A phenylalanine on one of the target's strands sat at the heart of the site, with an arginine on the same strand and largely hydrophobic helical surfaces nearby. The target was a STAS/SEC14 domain-containing protein from the Bacteroidota/Chlorobiota group, and the binder was a 93-residue miniprotein. All structures and outcomes here were computed, so they are plausible predictions that await experimental testing.

Target sequence: MKETKFSYYFDEERGILFKTYYGPITIEDINSSWKFAFHEGLIPHRMKGFVLDYRSANFDVEPERHTEIAAFYKRHIEVFGGYKIAIVTEAPRDIVIPVLVEMHDEGYSSRPFSTMEAAISWVQVGFTAHADL

Starting binder: MSKKEREELKEFKETTKRIKKLIKKLRKIGNEIGIEFYMKLPDKQAKWLRDTMESGELTLEEKNIILRDVEQIVKGLIEFFLEEREKQRRRKQ

Co-folded model of the target and the binder:
């Protein structure tokens, strides 16, 4: 029996792909969940951006390994380029990893938020087509 | 200007003032640690604050929603920086 660690929902009205995480999340979990989304065609071509919801999860990642997360996004710039990636966590200690990853943003913009409301507002500001920054 | 707009403007001014003070504190701690990451991160928060304040695409209410969040993020970073400074001080003993 495998525990569900991820769910995916595209909100057509907002143009946001919501990706929800559950429990402790490793780098392997992050990478494999994105590769699953690529394989299953879950990422629309026309959208405003991503909201990665960690409110029911936590980063099981040593801070020094944040560069591996950033490297994955850069390797898949054809998916992430030109988009905003909001990460939502309610626990202050869980913002460290997204803040570290943000410092390595290249071709896309990422940022942690403590509320879903702020994350949605940020992703929708200044809508840009995929790869057209 | 309506009463609602005055209240939103008051919140905007008060919140941005608090965030600026928090960023100054974060920068001071980062400089005491002396490692490039801790010295550069406060500048990124300051840029985010300025971008939000100066946005022509956000209503004042939307700015306040985002700014409340920025305040919480900077407070969390201060806690993290204080912990890192304490670790650094212990290694020097």
């Amino acid at each position: 029996m495998k525990e569900t660690k991820f769910s995916y929902y595209f909100d057509e009205e907002r143009g946001i792909l919501f990706k929800t995480y559950y429990g402790p999340i490793t780098i392997e979990d992050i990478n494999s969940s994105w590769k699953f989304a690529f394989h299953e065609g879950l990422i629309p071509h026309r959208m405003k951006g991503f909201v990665l919801d960690y409110r029911s999860a936590n980063f099981d990642v040593e801070p020094e390994r944040h560069t591996e997360i950033a490297a994955f996004y850069k390797r898949h710039i054809e998916v992430f380029g030109g988009y905003k990636i909001a990460i939502v966590t309610e626990a202050p200690r869980d913002i460290v990893i997204p803040v570290l990853v943000e410092m390595h943003d290249e071709g896309y913009s990422s940022r942690p938020f403590s509320t879903m409301e702020a994350a949605i507002s940020w992703v929708q500001v200044g809508f840009t087509a995929h790869a057209d920054l | 200007m309506s009463k609602k707009e005055r209240e939103e403007l008051k919140e905007f001014k008060e919140t941005t003032k608090r965030i600026k003070k928090l960023i100054k504190k974060l920068r001071k701690i980062g400089n005491e640690i002396g490692i490039e990451f801790y010295m550069k991160l406060p500048d990124k928060q300051a840029k985010w604050l300025r971008d939000t304040m100066e946005s022509g695409e956000l209503t004042l209410e939307e700015k306040n929603i985002i700014l409340r969040d920025v305040e919480q993020i900077v407070k969390g970073l201060i806690e993290f920086f204080l912990e890192e400074r304490e670790k650094q001080r212990r290694r020097k003993q």

The binder engaged mainly through its second and third helices. From helix 2, Phe37, Lys40, Leu41 and Lys44 covered the target's Val99, Leu100 and Met103, while Trp48 lay against its Arg111, Phe113 and Trp122. Helix 3 ran from the target's Glu117 and Ala118, across Phe113, to Ile95 and Val96.

The first step, D69F, gave a far poorer predicted binder than the start. The binder's Asp69, on helix 3, had rested against the target's Phe113, Ser114 and Ala118, and had hydrogen-bonded to both backbone and side chains of Ser114 and Thr115. A phenyl ring cannot make those bonds, which probably left this loop without a polar partner. The variant could not be placed reliably on the target.

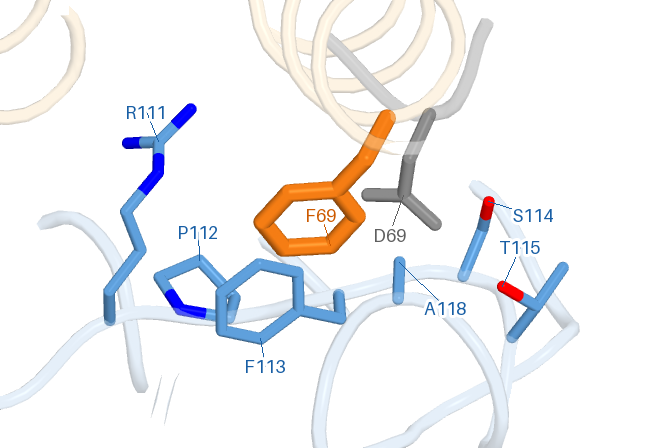
D69F laid onto the earlier pose, with the old side chain gray, the new one orange, and target residues including Phe113, Ser114 and Thr115 blue. Each close-up shows one of several predicted models, with close polar atoms joined by dashes; some don't hold up in repeat predictions, and the text doesn't count them.

With F80K, predicted binding was weaker. Further along helix 3, Phe80 had covered the target's Val96. The variant's docking was uncertain, but a charged lysine would be a poor substitute for an aromatic ring over such a hydrophobic side chain.

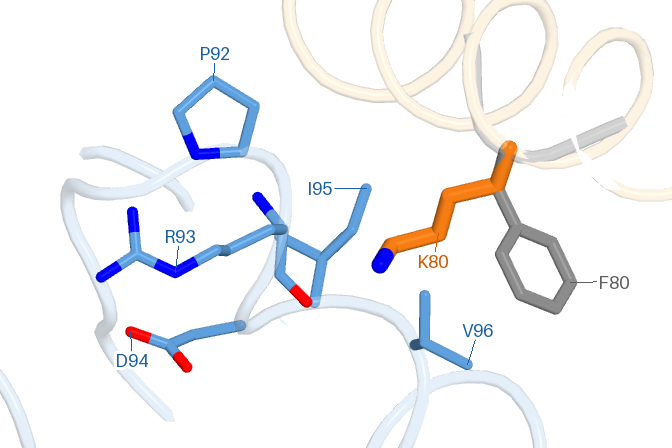
F80K superposed on the earlier pose, beside target Pro92, Arg93, Ile95 and Val96.

The double swap K44I+D69V was inferior to the start by the score. It put branched hydrophobic residues in place of a lysine that touched the target's Met103 and the aspartate that bonded to its loop. No dependable binding mode emerged. Lost hydrogen bonds were a plausible cause, though the two swaps could not be separated.

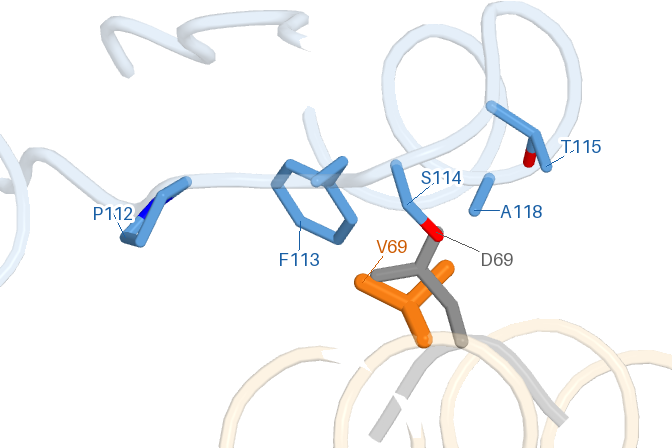
D69V with target Phe113, Ser114, Thr115 and Ala118.

K40R+D69L was predicted to bind far worse. The first swap kept a long, positive side chain where Lys40 had met the target's Met103, while the second kept roughly the shape of aspartate but removed its polarity. The latter was the more drastic chemical change, but without a trustworthy complex the contacts could not apportion the loss.

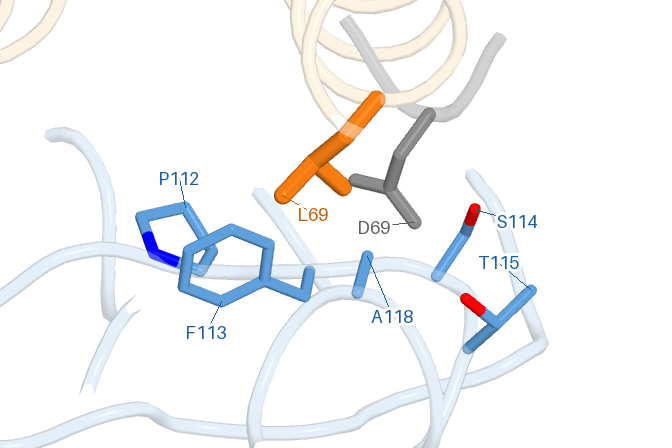
D69L overlaid on the earlier pose, near target Phe113, Ser114 and Thr115.

D69L+I73S was also expected to hurt badly. Ile73, a turn beyond Asp69 on the binder, had sat against the target's Ile95 and Phe113. The pair thus offered a hydrocarbon to a polar loop and a small hydroxyl group to a hydrophobic patch, presumably a mismatch at both spots. The model found no convincing placement.

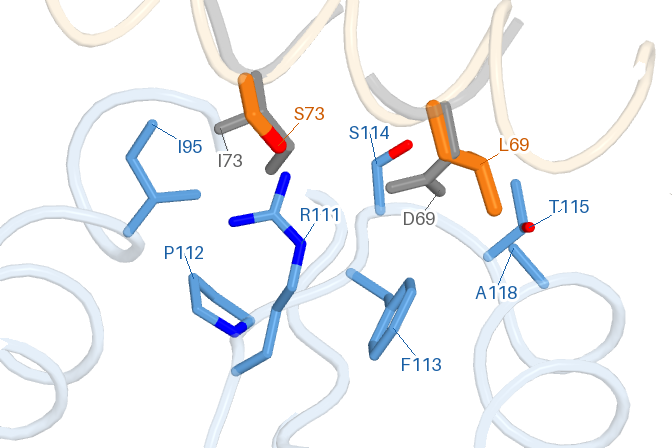
D69L+I73S mapped onto the earlier pose, with target Ile95, Phe113, Ser114 and Thr115.

Next, D69W made a poorer predicted binder, again with an unresolved orientation. Tryptophan can donate a hydrogen bond, but it cannot accept them from the target's Ser114 and Thr115 as a carboxylate can. It cost less than the smaller phenylalanine had, so bulk alone did not seem to set the penalty.

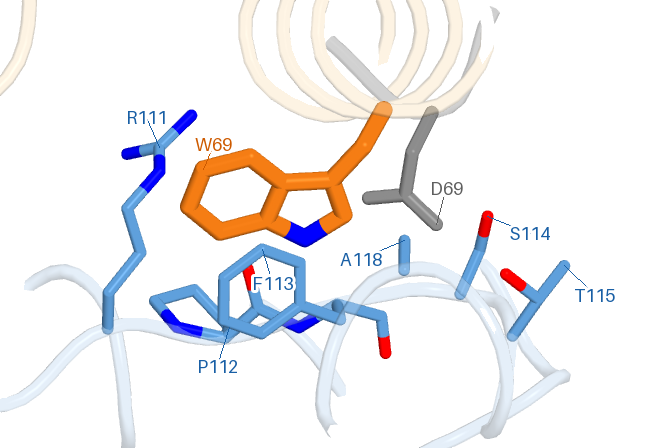
D69W laid onto the earlier pose, among target Arg111, Phe113, Ser114 and Thr115.

For D69G+F80M, predicted binding was much weaker. Glycine removed the side chain that had reached the target's loop, and it also tends to loosen helices. Methionine replaced the ring over the target's Val96 with a flexible chain. Either could have contributed, and the complex was too uncertain to tell.

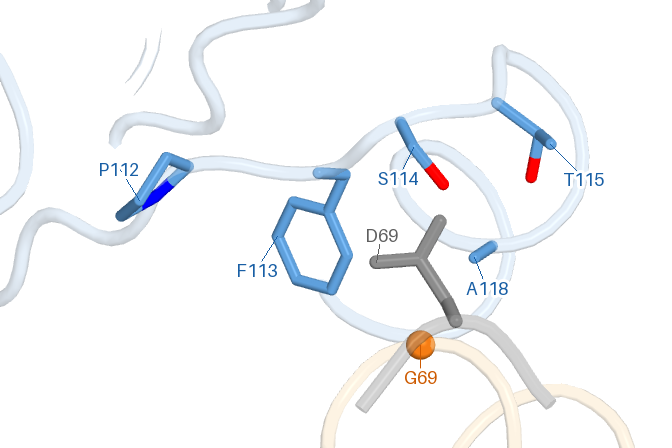
D69G superposed on the earlier pose, facing target Phe113, Ser114 and Thr115.

On its own, D69L was predicted to bind worse than the start, which remained the current lead. There was no reliable docking, and the missing bonds to the target's Ser114 and Thr115 were again the likely reason. The loss was milder than in either pair containing this swap, suggesting that K40R and I73S had each added a cost, at least alongside Leu69.

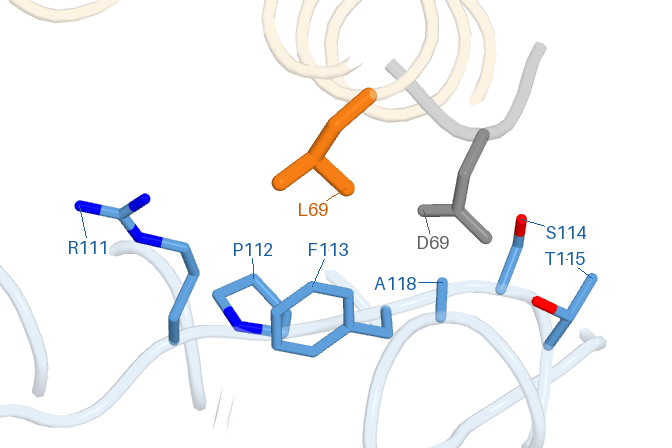
D69L beside target Phe113, Ser114, Thr115 and Ala118.

W48H produced a far better predicted binder and became the current lead. The tryptophan on helix 2 had spread across the target's Arg111, Phe113 and Trp122. Histidine gave up the aromatic neighbours, stayed against Arg111, and hydrogen-bonded to both it and the target's Glu102. A smaller, polar ring appeared to suit this charged spot.

Elsewhere, the binder's Phe37, Tyr38 and Leu77 gained contacts with the target's Glu64, Leu100 and Val96 respectively, while its Gln45 lost a hydrogen bond to Arg111. Some of the benefit may therefore have come from the helices settling differently.

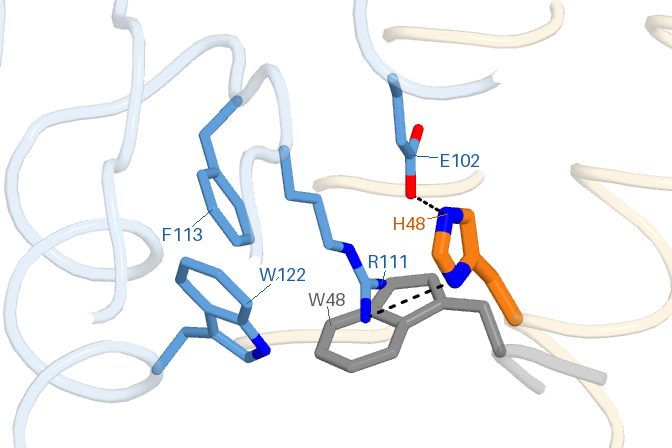
W48H with target Glu102, Arg111, Phe113 and Trp122.

Made on that background, Q72T was inferior by the score. Gln72 on helix 3 had only grazed the target's Ile95 and Ser114, whereas threonine pressed against Ser114. The binder's Glu57 gained contact with the target's Val125, but Phe37 came away from the target's Glu64, and Tyr38 and Leu41 from its Leu100. Those losses along helix 2 may have outweighed the closer local fit.

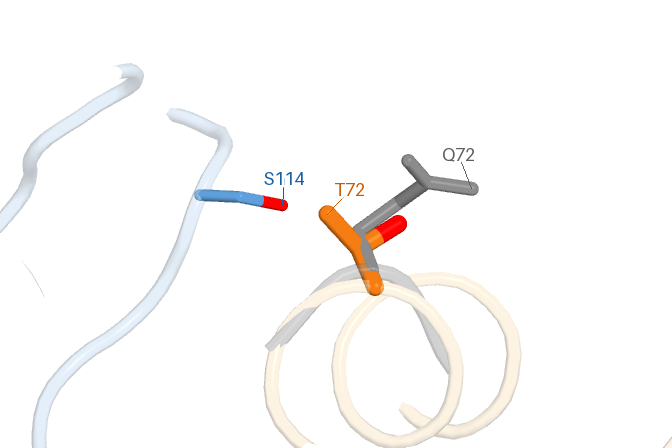
Q72T next to target Ser114.

The swap H48P was expected to hurt. Proline still touched the target's Arg111 but made neither of histidine's hydrogen bonds. Although the binder's Ile66 picked up the target's Trp122, its Tyr38, Lys40 and Lys44 lost contacts with Leu100, Met103 and Glu102. That pattern would fit a proline disturbing helix 2.

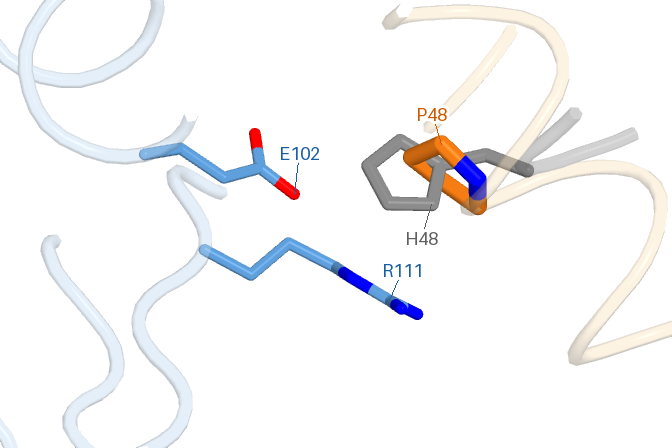
H48P opposite target Glu102 and Arg111.

F37D+K44V was predicted to bind better, and both swaps joined His48 in the current lead. Phe37 had touched the target's Glu64, His66 and Leu100, whereas aspartate lay against Met103. Valine kept the Met103 contact of Lys44 but gave up its packing and salt bridge with Glu102, and the binder's His48 lost its hydrogen bond to Arg111. These changes were mostly losses and did not explain the gain, nor could it be assigned to one swap.

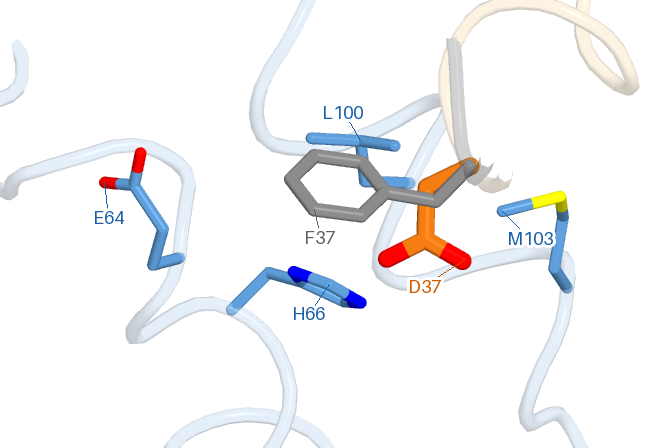
F37D with target Glu64, His66, Leu100 and Met103.

H48S left predicted binding about the same, so histidine stayed. His48 had bonded to the target's Glu102 and leaned on Arg111; serine scarcely reached either, though the binder's Val44 gained contact with Glu102. The histidine's hydrogen bond thus looked dispensable, and the earlier gain at this position may have owed more to removing tryptophan.

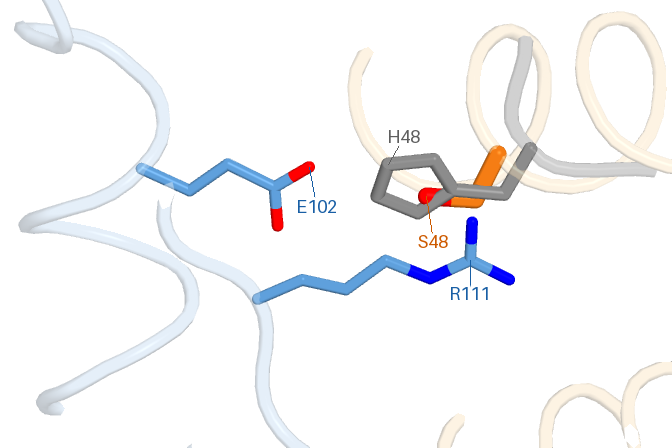
H48S near target Glu102 and Arg111.

H48Y+E57N was a poorer predicted binder than the current lead. Tyrosine kept the hydrogen bond to the target's Glu102 and lay against both it and Arg111. In the binder's loop, asparagine brushed the target's Val125 and Gly126 as lightly as glutamate had. The contacts offered no clear cause. A large ring at 48 may again have been unwelcome, but the charge lost at 57 could also have mattered.

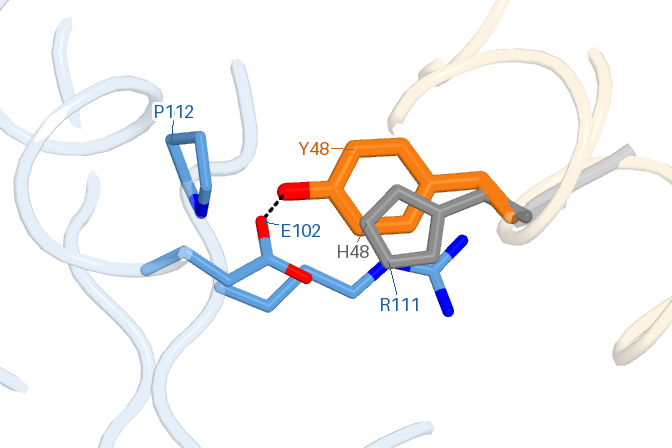
H48Y beside target Glu102, Arg111 and Pro112.

D37S was roughly level by the score and was not kept. Asp37 had rested on the target's Met103, while serine made only glancing contact with Leu100 and Met103. Apparently neither the negative charge nor that bit of packing mattered much at this position.

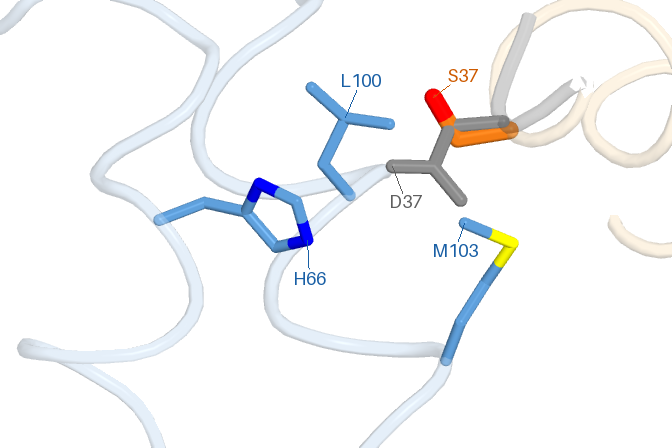
D37S with target His66, Leu100 and Met103.

With D69S+V70D, predicted binding was stronger, and the pair was carried into the current lead. Serine kept the contact with the target's Phe113 and the hydrogen bond to the Ser114 backbone, while giving up aspartate's other bonds. Next door, Val70 had hardly reached the target's Arg111, and the new aspartate formed a salt bridge with it. The binder's Val44 also gained contact with Glu102.

In effect, the negative charge moved one residue along helix 3 while a small polar group still served the loop. That may be why this replacement of Asp69 fared differently from the others, although neither swap was tested alone.

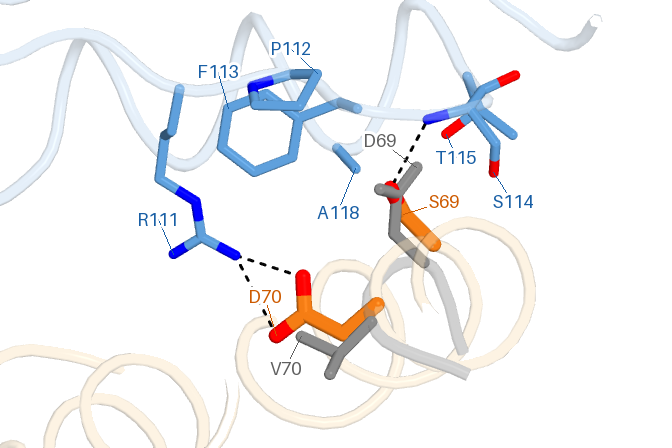
D69S+V70D with target Arg111, Phe113, Ser114 and Thr115.

E79W was predicted to bind far worse and was dropped. Glu79 on helix 3 had lain against the target's Pro92, and the variant could not be docked with any certainty. The indole may have been too bulky there, or a negative charge may have been useful near the target's Arg93.

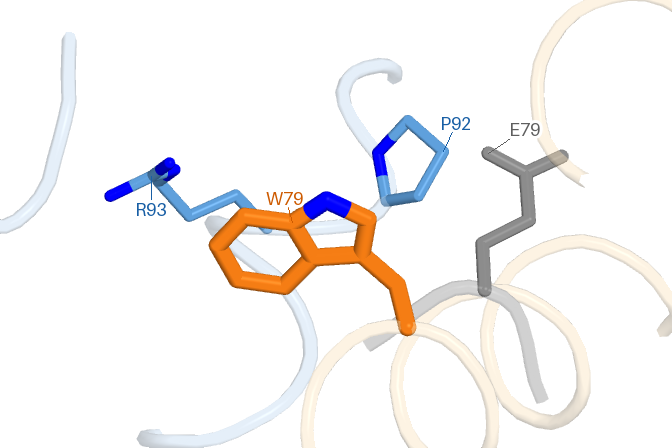
E79W overlaid on the earlier pose, by target Pro92 and Arg93.

The best design overall carried F37D+K44V+W48H+D69S+V70D. It was a far better predicted binder than the start, and its interface was modelled with confidence.

Final binder: MSKKEREELKEFKETTKRIKKLIKKLRKIGNEIGIEDYMKLPDVQAKHLRDTMESGELTLEEKNIILRSDEQIVKGLIEFFLEEREKQRRRKQ

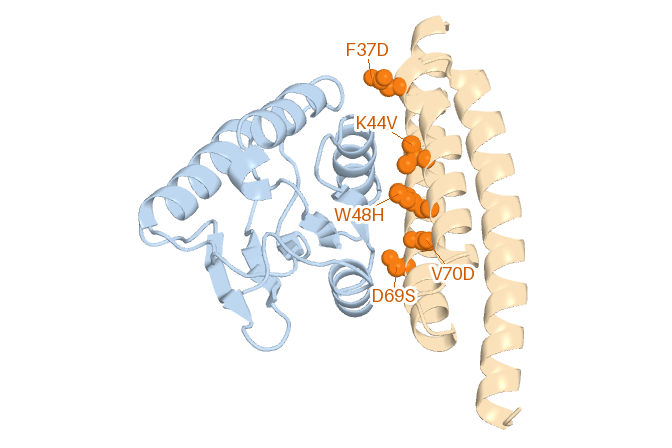
The whole final complex, with the target pale blue, the binder pale orange, and side chains that differ from the start as orange spheres.

Taken together, the predictions favored a binder that met this target's strand and loop with compact polar groups. At binder position 69, that meant a small hydrogen-bonding partner for the target's Ser114: aspartate or, better, serine paired with an aspartate at 70 that reached Arg111. At 48, facing the target's Glu102 and Arg111, histidine and serine served about equally. Aspartate or serine at 37, together with valine at 44, was preferred to the original phenylalanine and lysine.

Around these, the favored design kept hydrophobic cover, with Tyr38, Leu41 and Val44 over the target's Val99, Leu100 and Met103, and Ile73, Leu77 and Phe80 over its Ile95, Val96 and Phe113. Many of these contacts were never probed singly. The binder's Glu79 and Glu83 supplied an acidic edge by the target's Pro92 and Arg93. The predictions argued against hydrophobic or aromatic residues at 69, tryptophan or proline at 48, threonine at 72, tryptophan at 79 and lysine at 80. Glycine at 69, serine at 73 and tyrosine at 48 also looked unfavorable, though each was seen only in combination.